Student: The target is a DUF4760 domain-containing protein: MIDETKVTTEEYVAIYNATNAIFLGLLKEIRELSKKKPDAIMSAGKVSIINRVLEDLRLFLDKEPEGKFLDVLDDENLPQTSDSVLIMCQYETALKAFKNKYYRSYKIGQYASKQAWVTPEFLSEYQEYEEY

The starting design is a minibinder of 76 residues: SREAKIAEIKQIIKELIFLKNELKANQAKLAAAEAAGEQREGAEQEIEDLKEEQQSIIDQIINALQVLTQVIEELQ

In silico complex, binder last:
Amino acid sequence: MIDETKVTTEEYVAIYNATNAIFLGLLKEIRELSKKKPDAIMSAGKVSIINRVLEDLRLFLDKEPEGKFLDVLDDENLPQTSDSVLIMCQYETALKAFKNKYYRSYKIGQYASKQAWVTPEFLSEYQEYEEY
Amino acid sequence: SREAKIAEIKQIIKELIFLKNELKANQAKLAAAEAAGEQREGAEQEIEDLKEEQQSIIDQIINALQVLTQVIEELQ
């Protein structure tokens, strides 16, 4: 039985797939900078680049309980690198929750199952397998 | 019943064919991901996820084969 409250869209899956790896790469870079210079002030250029990625993630994460209070980096009072890591880690947590919620294993038959993103398209295909 | 066991055998074979195709597709994705050779956080996670999926498919195949063997023995 598929819980409709745990259904996402192909659009959001596409955004996740396009953006998650980019975000993790940026987070890794800022973590390394924060280890060396935690009190250093972020450059406006880096904040701008990071915020573009965070805005893309918010397109689908702000609809999730884990993403309700997500915000971007302050571009008027530029944050310290350590504070930027803290904010970005909230997105990492929300991304993990998003995948755990929507990328699931479903039985295709008595012995076989398939891992898939649960979307309306998947649900249509899944119902076809059950009829056979 | 005999008819029920024959139907189960047919279903197991159908599901084994499905699992074989899933394993082949997974192996192709894993080979492509490894061939990219990128040192990216997302690429390493993708490879790990594909390996976990591969193991899951293999475990399902092994289980289905064990059941198939048992049902065939019971039919005889």

How does it sit on the target?

Tutor: The structures and outcomes here are all computed rather than measured, so real binding may differ. The binder has two helices joined by a loop. Its first helix lies along a target loop running from Ile108 to Ala112, where binder Glu15 hydrogen-bonds to the backbone and binder Glu8, Ile12, Phe18 and Leu19 add contacts. From the second helix, Val67 meets target Tyr111, Gln60 hydrogen-bonds to target Ser113, and Asp49 forms a salt bridge with target Lys99. The binder's loop rests against a target helix at Leu24.

Student: The first round is Glu73→Gln, at a second-helix position with no lasting target contact. What happens?

Tutor: Predicted affinity is essentially unchanged. Gln73 makes no lasting contact either, so the charge here probably matters little. The starting design stays.

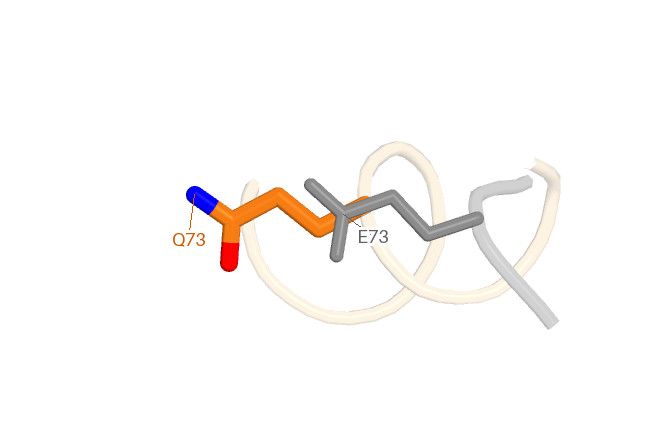
Glu73→Gln, with the old side chain gray and the new one orange; target residues, blue in close-ups, are too distant to appear here. Here and below, any dashes link polar atoms that lie close in one sampled model; a bond that most other predictions lack is treated as absent in the text.

Student: What about Gly42→Phe in the binder's loop, where glycine grazes target Ala21?

Tutor: Predicted affinity holds about level, so the substitution is not kept. The ring lies against target Ala21 and Gly25, but that added contact brings no evident benefit.

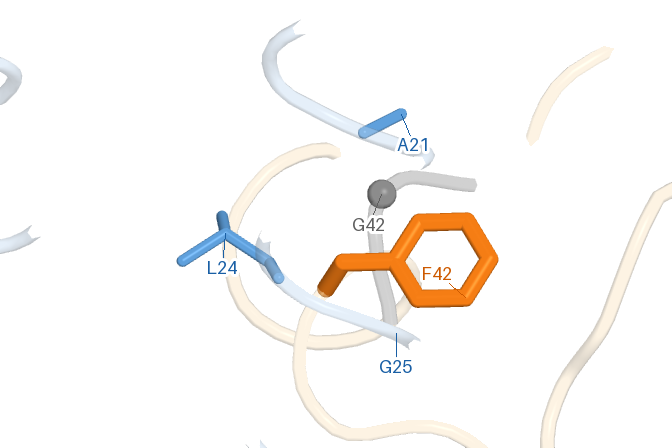
Gly42→Phe beside target Ala21, Leu24 and Gly25.

Student: Next is Glu8→His + Glu41→Asn. Glu8, in the first helix, hydrogen-bonds to target Tyr111, and Glu41, in the loop, touches target Leu24.

Tutor: Predicted affinity increases, making this the best design so far. His8 keeps the hydrogen bond and also rests against Tyr111, while Asn41 contacts target Lys28. Binder Glu53 gains a hydrogen bond to target Tyr103. Contact between the histidine and tyrosine rings may help, but neither substitution can be credited alone.

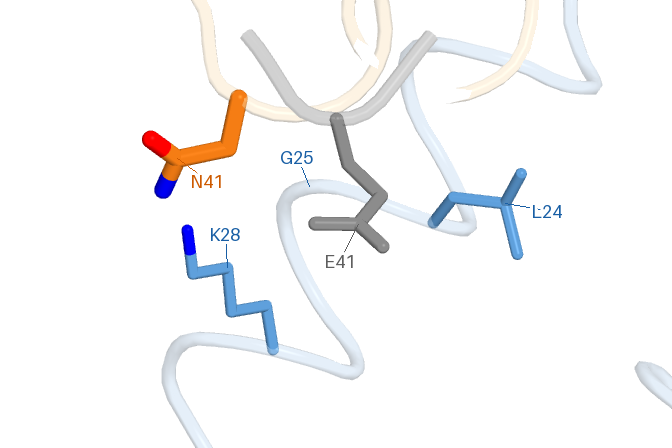
Glu41→Asn beside target Leu24, Gly25 and Lys28.

Student: With both carried forward, what does Arg40→Met do? This loop arginine only brushes target Ala21.

Tutor: It increases predicted affinity and is kept. Met40 lightly touches target Ala21 and Ile22, and binder Glu53 now also nestles against target Tyr103. An uncharged side chain may suit the nonpolar Ala21 and Ile22 better, though such faint contacts explain little.

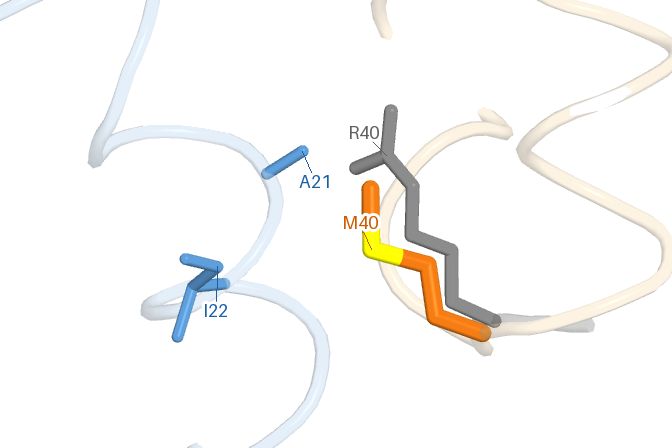
Arg40→Met near target Ala21 and Ile22.

Student: And Glu44→Asp + Glu53→Lys, in the second helix? Glu44 has a salt bridge with target Lys28, while Glu53 hydrogen-bonds to target Tyr103 and lies against it and Gln115.

Tutor: Predicted affinity decreases sharply, and both are dropped. Asp44 preserves the salt bridge, but Lys53 loses the hydrogen bond and only skims Tyr103 and Gln115. Lysine cannot accept a hydrogen bond as glutamate does, which makes it the likelier cause, although the pair does not isolate it.

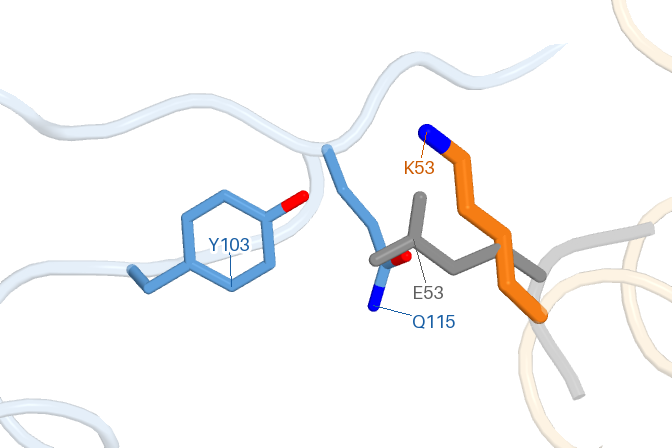
Glu53→Lys beside target Tyr103 and Gln115.

Student: What if that same partner of target Tyr103 changes alone, as Glu53→Arg?

Tutor: There is a large decrease in predicted affinity, so Glu53 stays. Arg53 hydrogen-bonds to target Ser113 and touches Gln115, but leaves Tyr103. Binder Gln60 gains contact with target Ala112, while binder Glu22 loses target Lys114. Together, these rounds suggest that the site prefers an acidic hydrogen-bond acceptor to a positive side chain.

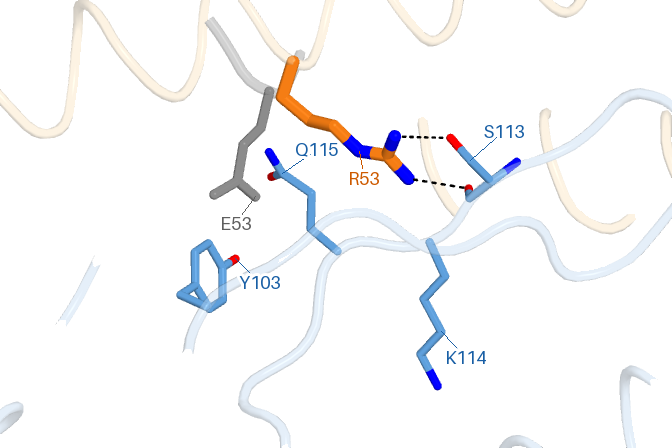
Glu53→Arg among target Tyr103, Ser113, Lys114 and Gln115.

Student: How does Gly42→Glu fare? The loop glycine now lightly touches target Ala21, Leu24 and Gly25.

Tutor: Predicted affinity decreases steeply, and glycine is retained. The binder can no longer be placed reliably, so there are no new contacts to interpret. Since phenylalanine was tolerated in the starting design, a charge against this largely nonpolar patch seems a likelier problem than size alone.

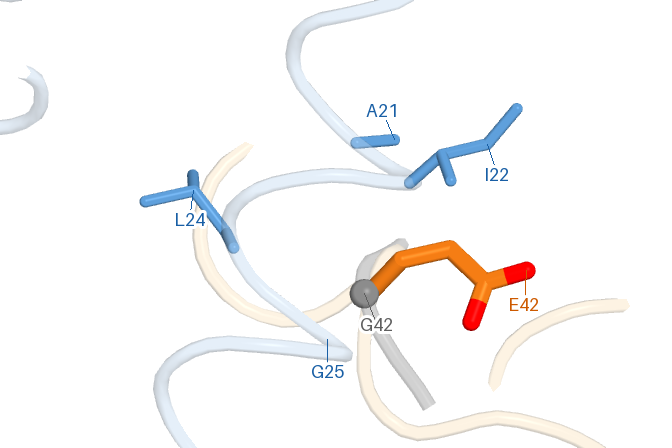
Gly42→Glu with target Ala21, Ile22, Leu24 and Gly25.

Student: Next door is Asn41→Ser. In the best design so far, the asparagine just grazes target Gly25 and Lys28.

Tutor: Predicted affinity hardly moves, and Asn41 remains. Serine brushes target Ala21 and Gly25, so one small polar residue apparently stands in for another.

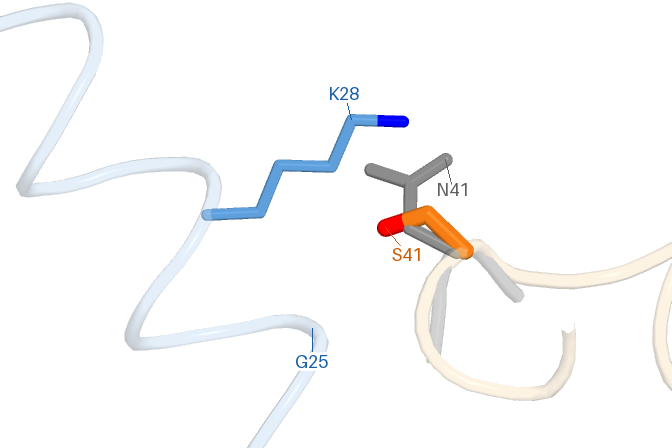
Asn41→Ser near target Gly25 and Lys28.

Student: What about His8→Glu + Gly42→Asp? His8 hydrogen-bonds to target Tyr111 and leans on it, and Gly42 skims the target helix.

Tutor: The pair greatly decreases predicted affinity and is set aside. No dependable binding arrangement emerges. Asp42 may repeat the trouble seen with glutamate there, but losing the histidine could also contribute.

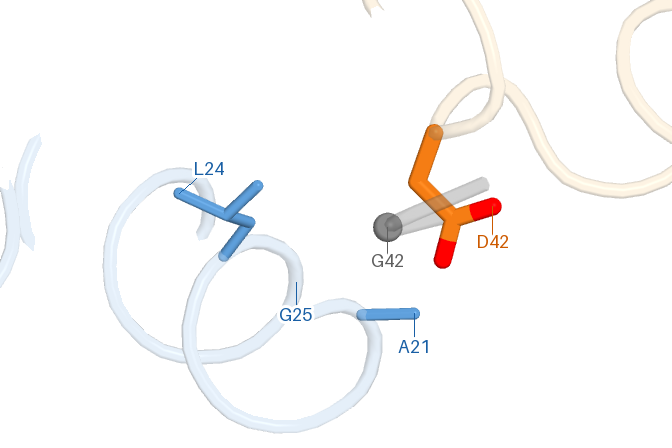
Gly42→Asp with target Ala21, Leu24 and Gly25.

Student: Then comes Glu22→Leu + Gly42→Ser. Binder Glu22, in the first helix, lies against target Lys114, and Gly42 has its light contacts around target Ala21.

Tutor: Predicted affinity decreases markedly, so neither is kept. Leu22 still touches Lys114, and Ser42 gains a hydrogen bond to the backbone of Ala21. The contacts do not explain the loss. It could come from removing a negative charge near lysine or from restricting the loop's shape.

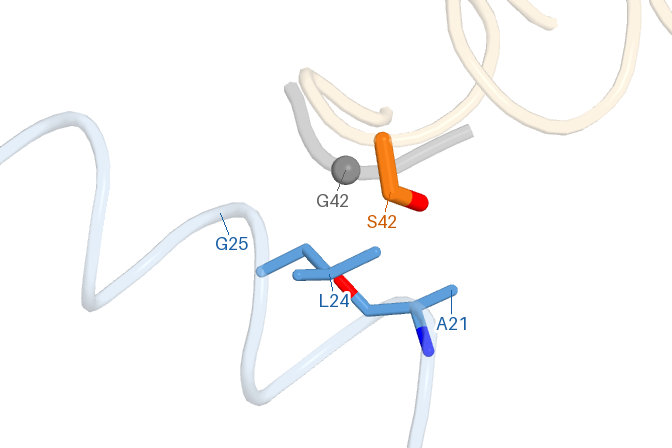
Gly42→Ser beside target Ala21, Leu24 and Gly25.

Student: And His8→Tyr + Ile12→Ser? Both first-helix residues sit against target Tyr111, with His8 also hydrogen-bonding to it.

Tutor: A large decrease in predicted affinity leaves the best design so far as it is. The binder's placement becomes uncertain. Serine removes a hydrophobic surface that suits an aromatic ring, and tyrosine may be too large to replace histidine, but their effects cannot be separated.

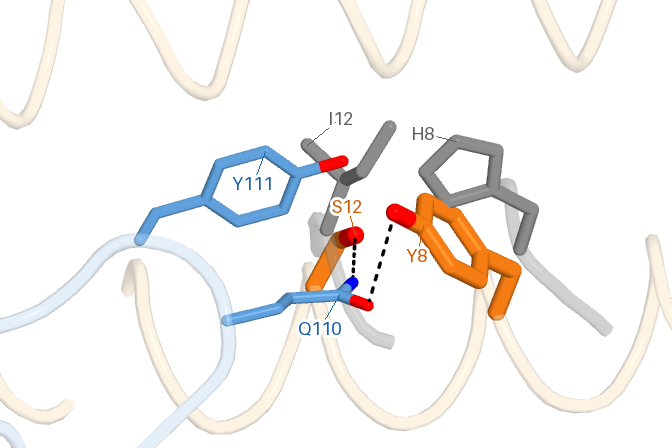
His8→Tyr + Ile12→Ser with target Gln110 and Tyr111.

Student: What does Gln60→Tyr do? This second-helix glutamine hydrogen-bonds to the backbone of target Ser113.

Tutor: It decreases predicted affinity severely, and Gln60 stays. The modelled complex is too uncertain to read contacts from. A slim, flexible amide can pair with the backbone of a strand, and a bulky ring probably cannot reproduce that geometry.

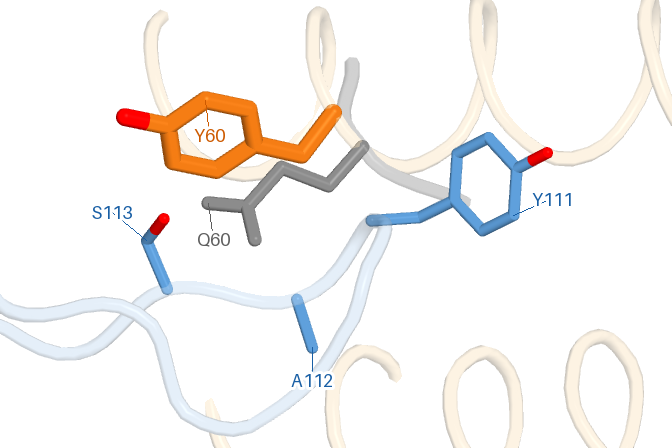
Gln60→Tyr with target Tyr111, Ala112 and Ser113.

Student: Back in the loop, how about Asn41→Leu, where asparagine brushes target Gly25 and Lys28?

Tutor: Predicted affinity decreases strongly, so asparagine is retained. Leu41 does settle against Gly25, and that contact does not account for the result. With serine tolerated and glutamate replaced in an earlier improvement, this position seems to favor small, neutral, polar residues, perhaps for the loop's shape.

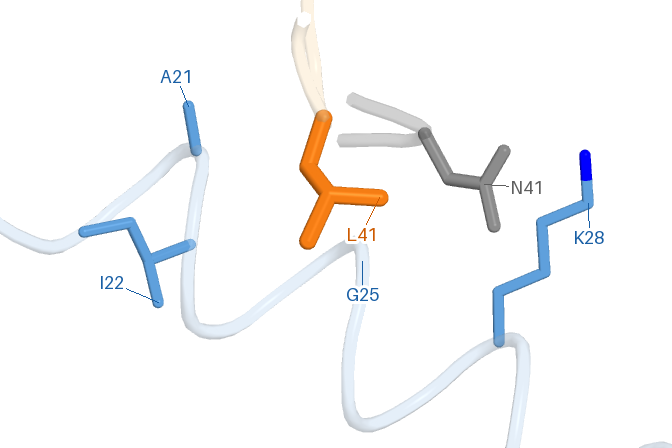
Asn41→Leu near target Ala21, Ile22, Gly25 and Lys28.

Student: Next is Val67→Ile, in the second helix, where valine touches target Tyr111.

Tutor: Predicted affinity stays much the same, and Val67 remains. Isoleucine meets the same ring, so its extra carbon appears to fit without adding anything.

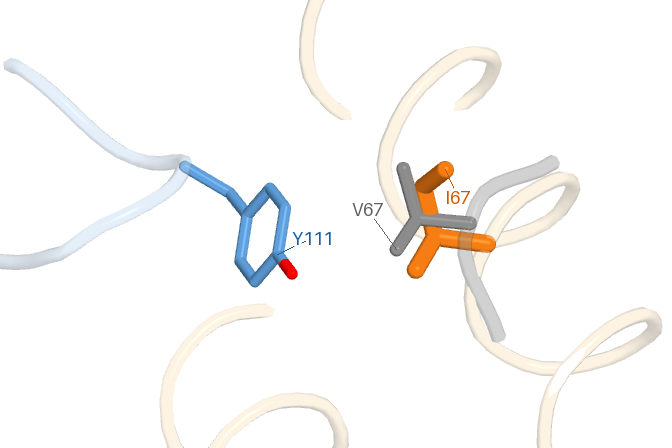
Val67→Ile beside target Tyr111.

Student: What about Glu15→Ser? From the first helix, Glu15 lies along target Gly109 to Ala112 and hydrogen-bonds to the backbone of Gln110, Tyr111 and Ala112.

Tutor: Predicted affinity decreases by a wide margin, so Glu15 is kept. Ser15 touches only Tyr111, the backbone hydrogen bonds vanish, and binder Ala64 also loses contact with that tyrosine. Glutamate's carboxylate probably anchors the target loop by gathering its backbone NH groups, which the short serine cannot do.

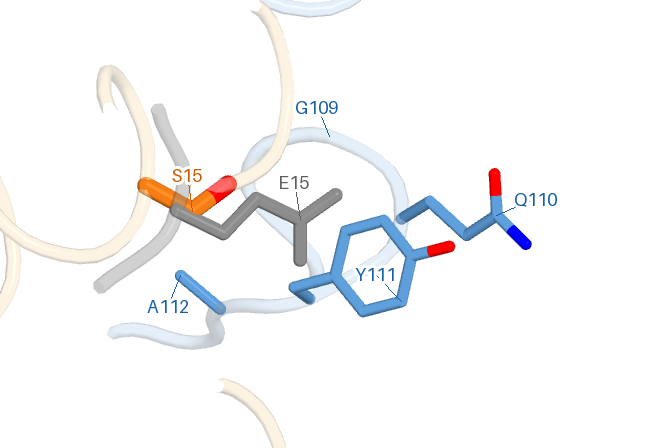
Glu15→Ser beside target Gly109, Gln110, Tyr111 and Ala112.

Student: One helical turn along is Phe18→Tyr. The phenylalanine rests against target Ile108, Ala112 and Lys114.

Tutor: Predicted affinity decreases, though less than in the previous round, and Phe18 stays. Tyr18 keeps Ile108 and Ala112 but loses Lys114. The added hydroxyl may fit poorly in this mostly nonpolar contact and shift the ring.

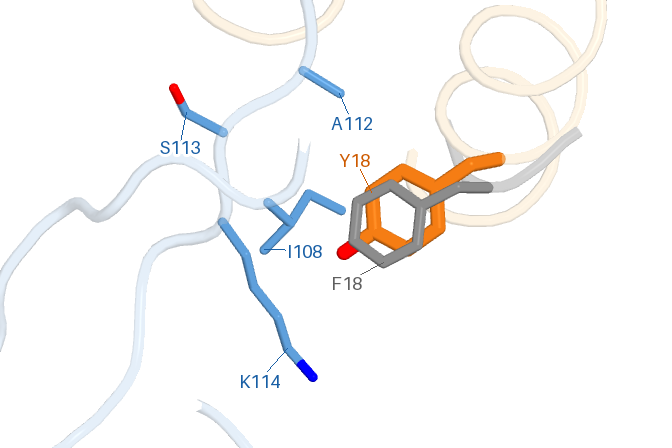
Phe18→Tyr among target Ile108, Ala112, Ser113 and Lys114.

Student: And Ala43→Tyr, at the start of the second helix, where alanine just reaches target Ala21?

Tutor: Predicted affinity increases, and the substitution is kept. Tyr43 makes fuller contact with Ala21, probably because its broad ring covers nonpolar surface that a methyl group cannot.

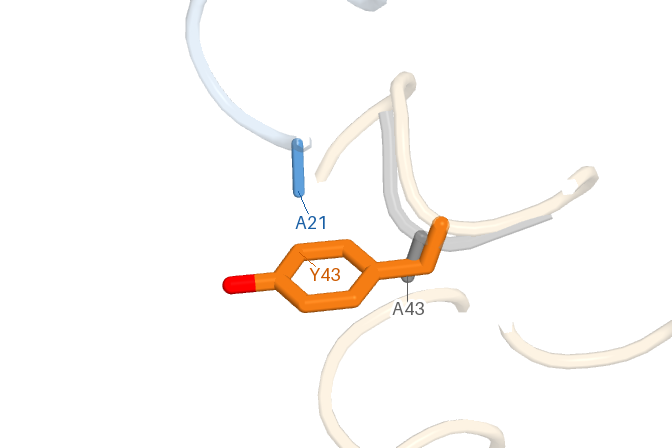
Ala43→Tyr beside target Ala21.

Student: Which design comes out best overall?

Tutor: The one carrying Glu8→His + Arg40→Met + Glu41→Asn + Ala43→Tyr. Its predicted affinity is far above that of the starting design, and its interface is modelled with confidence.

Its sequence is: SREAKIAHIKQIIKELIFLKNELKANQAKLAAAEAAGEQMNGYEQEIEDLKEEQQSIIDQIINALQVLTQVIEELQ

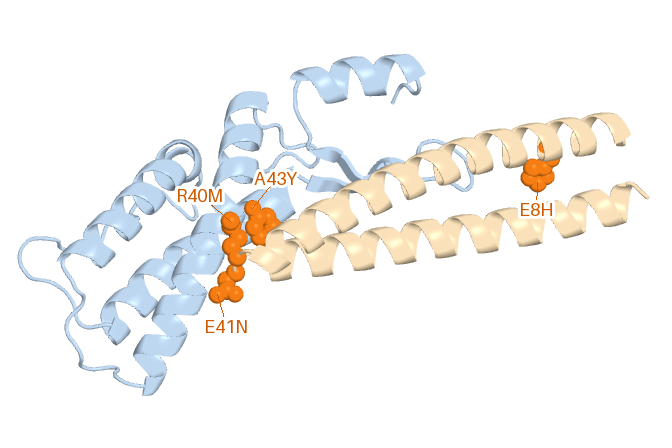
The whole final complex, with the target pale blue, the binder pale orange and the side chains that differ from the start as orange spheres.

Student: So what does this target want from a binder?

Tutor: The predictions favor well-matched polar anchors on the binder: Glu15 for the backbone of the target loop, Gln60 for the backbone of target Ser113, and Glu53 for target Tyr103. They prefer phenylalanine to tyrosine at binder position 18. Target Tyr111 is surrounded by binder His8 and the nonpolar Ile12, Ala64 and Val67, with isoleucine serving about as well at 67. Binder Glu44 and Asp49 pair with target Lys28 and Lys99, though no round isolates the value of those salt bridges.

Facing the target helix around Ala21, the predictions favor a binder with methionine at 40, a small polar residue at 41, glycine retained at 42 and tyrosine at 43. They argue against an acid at 42, leucine at 41, a positive charge at 53, a bulky ring at 60 and a short side chain at 15. Extra contact alone does not reliably increase predicted affinity, especially when an existing anchor is given up for it.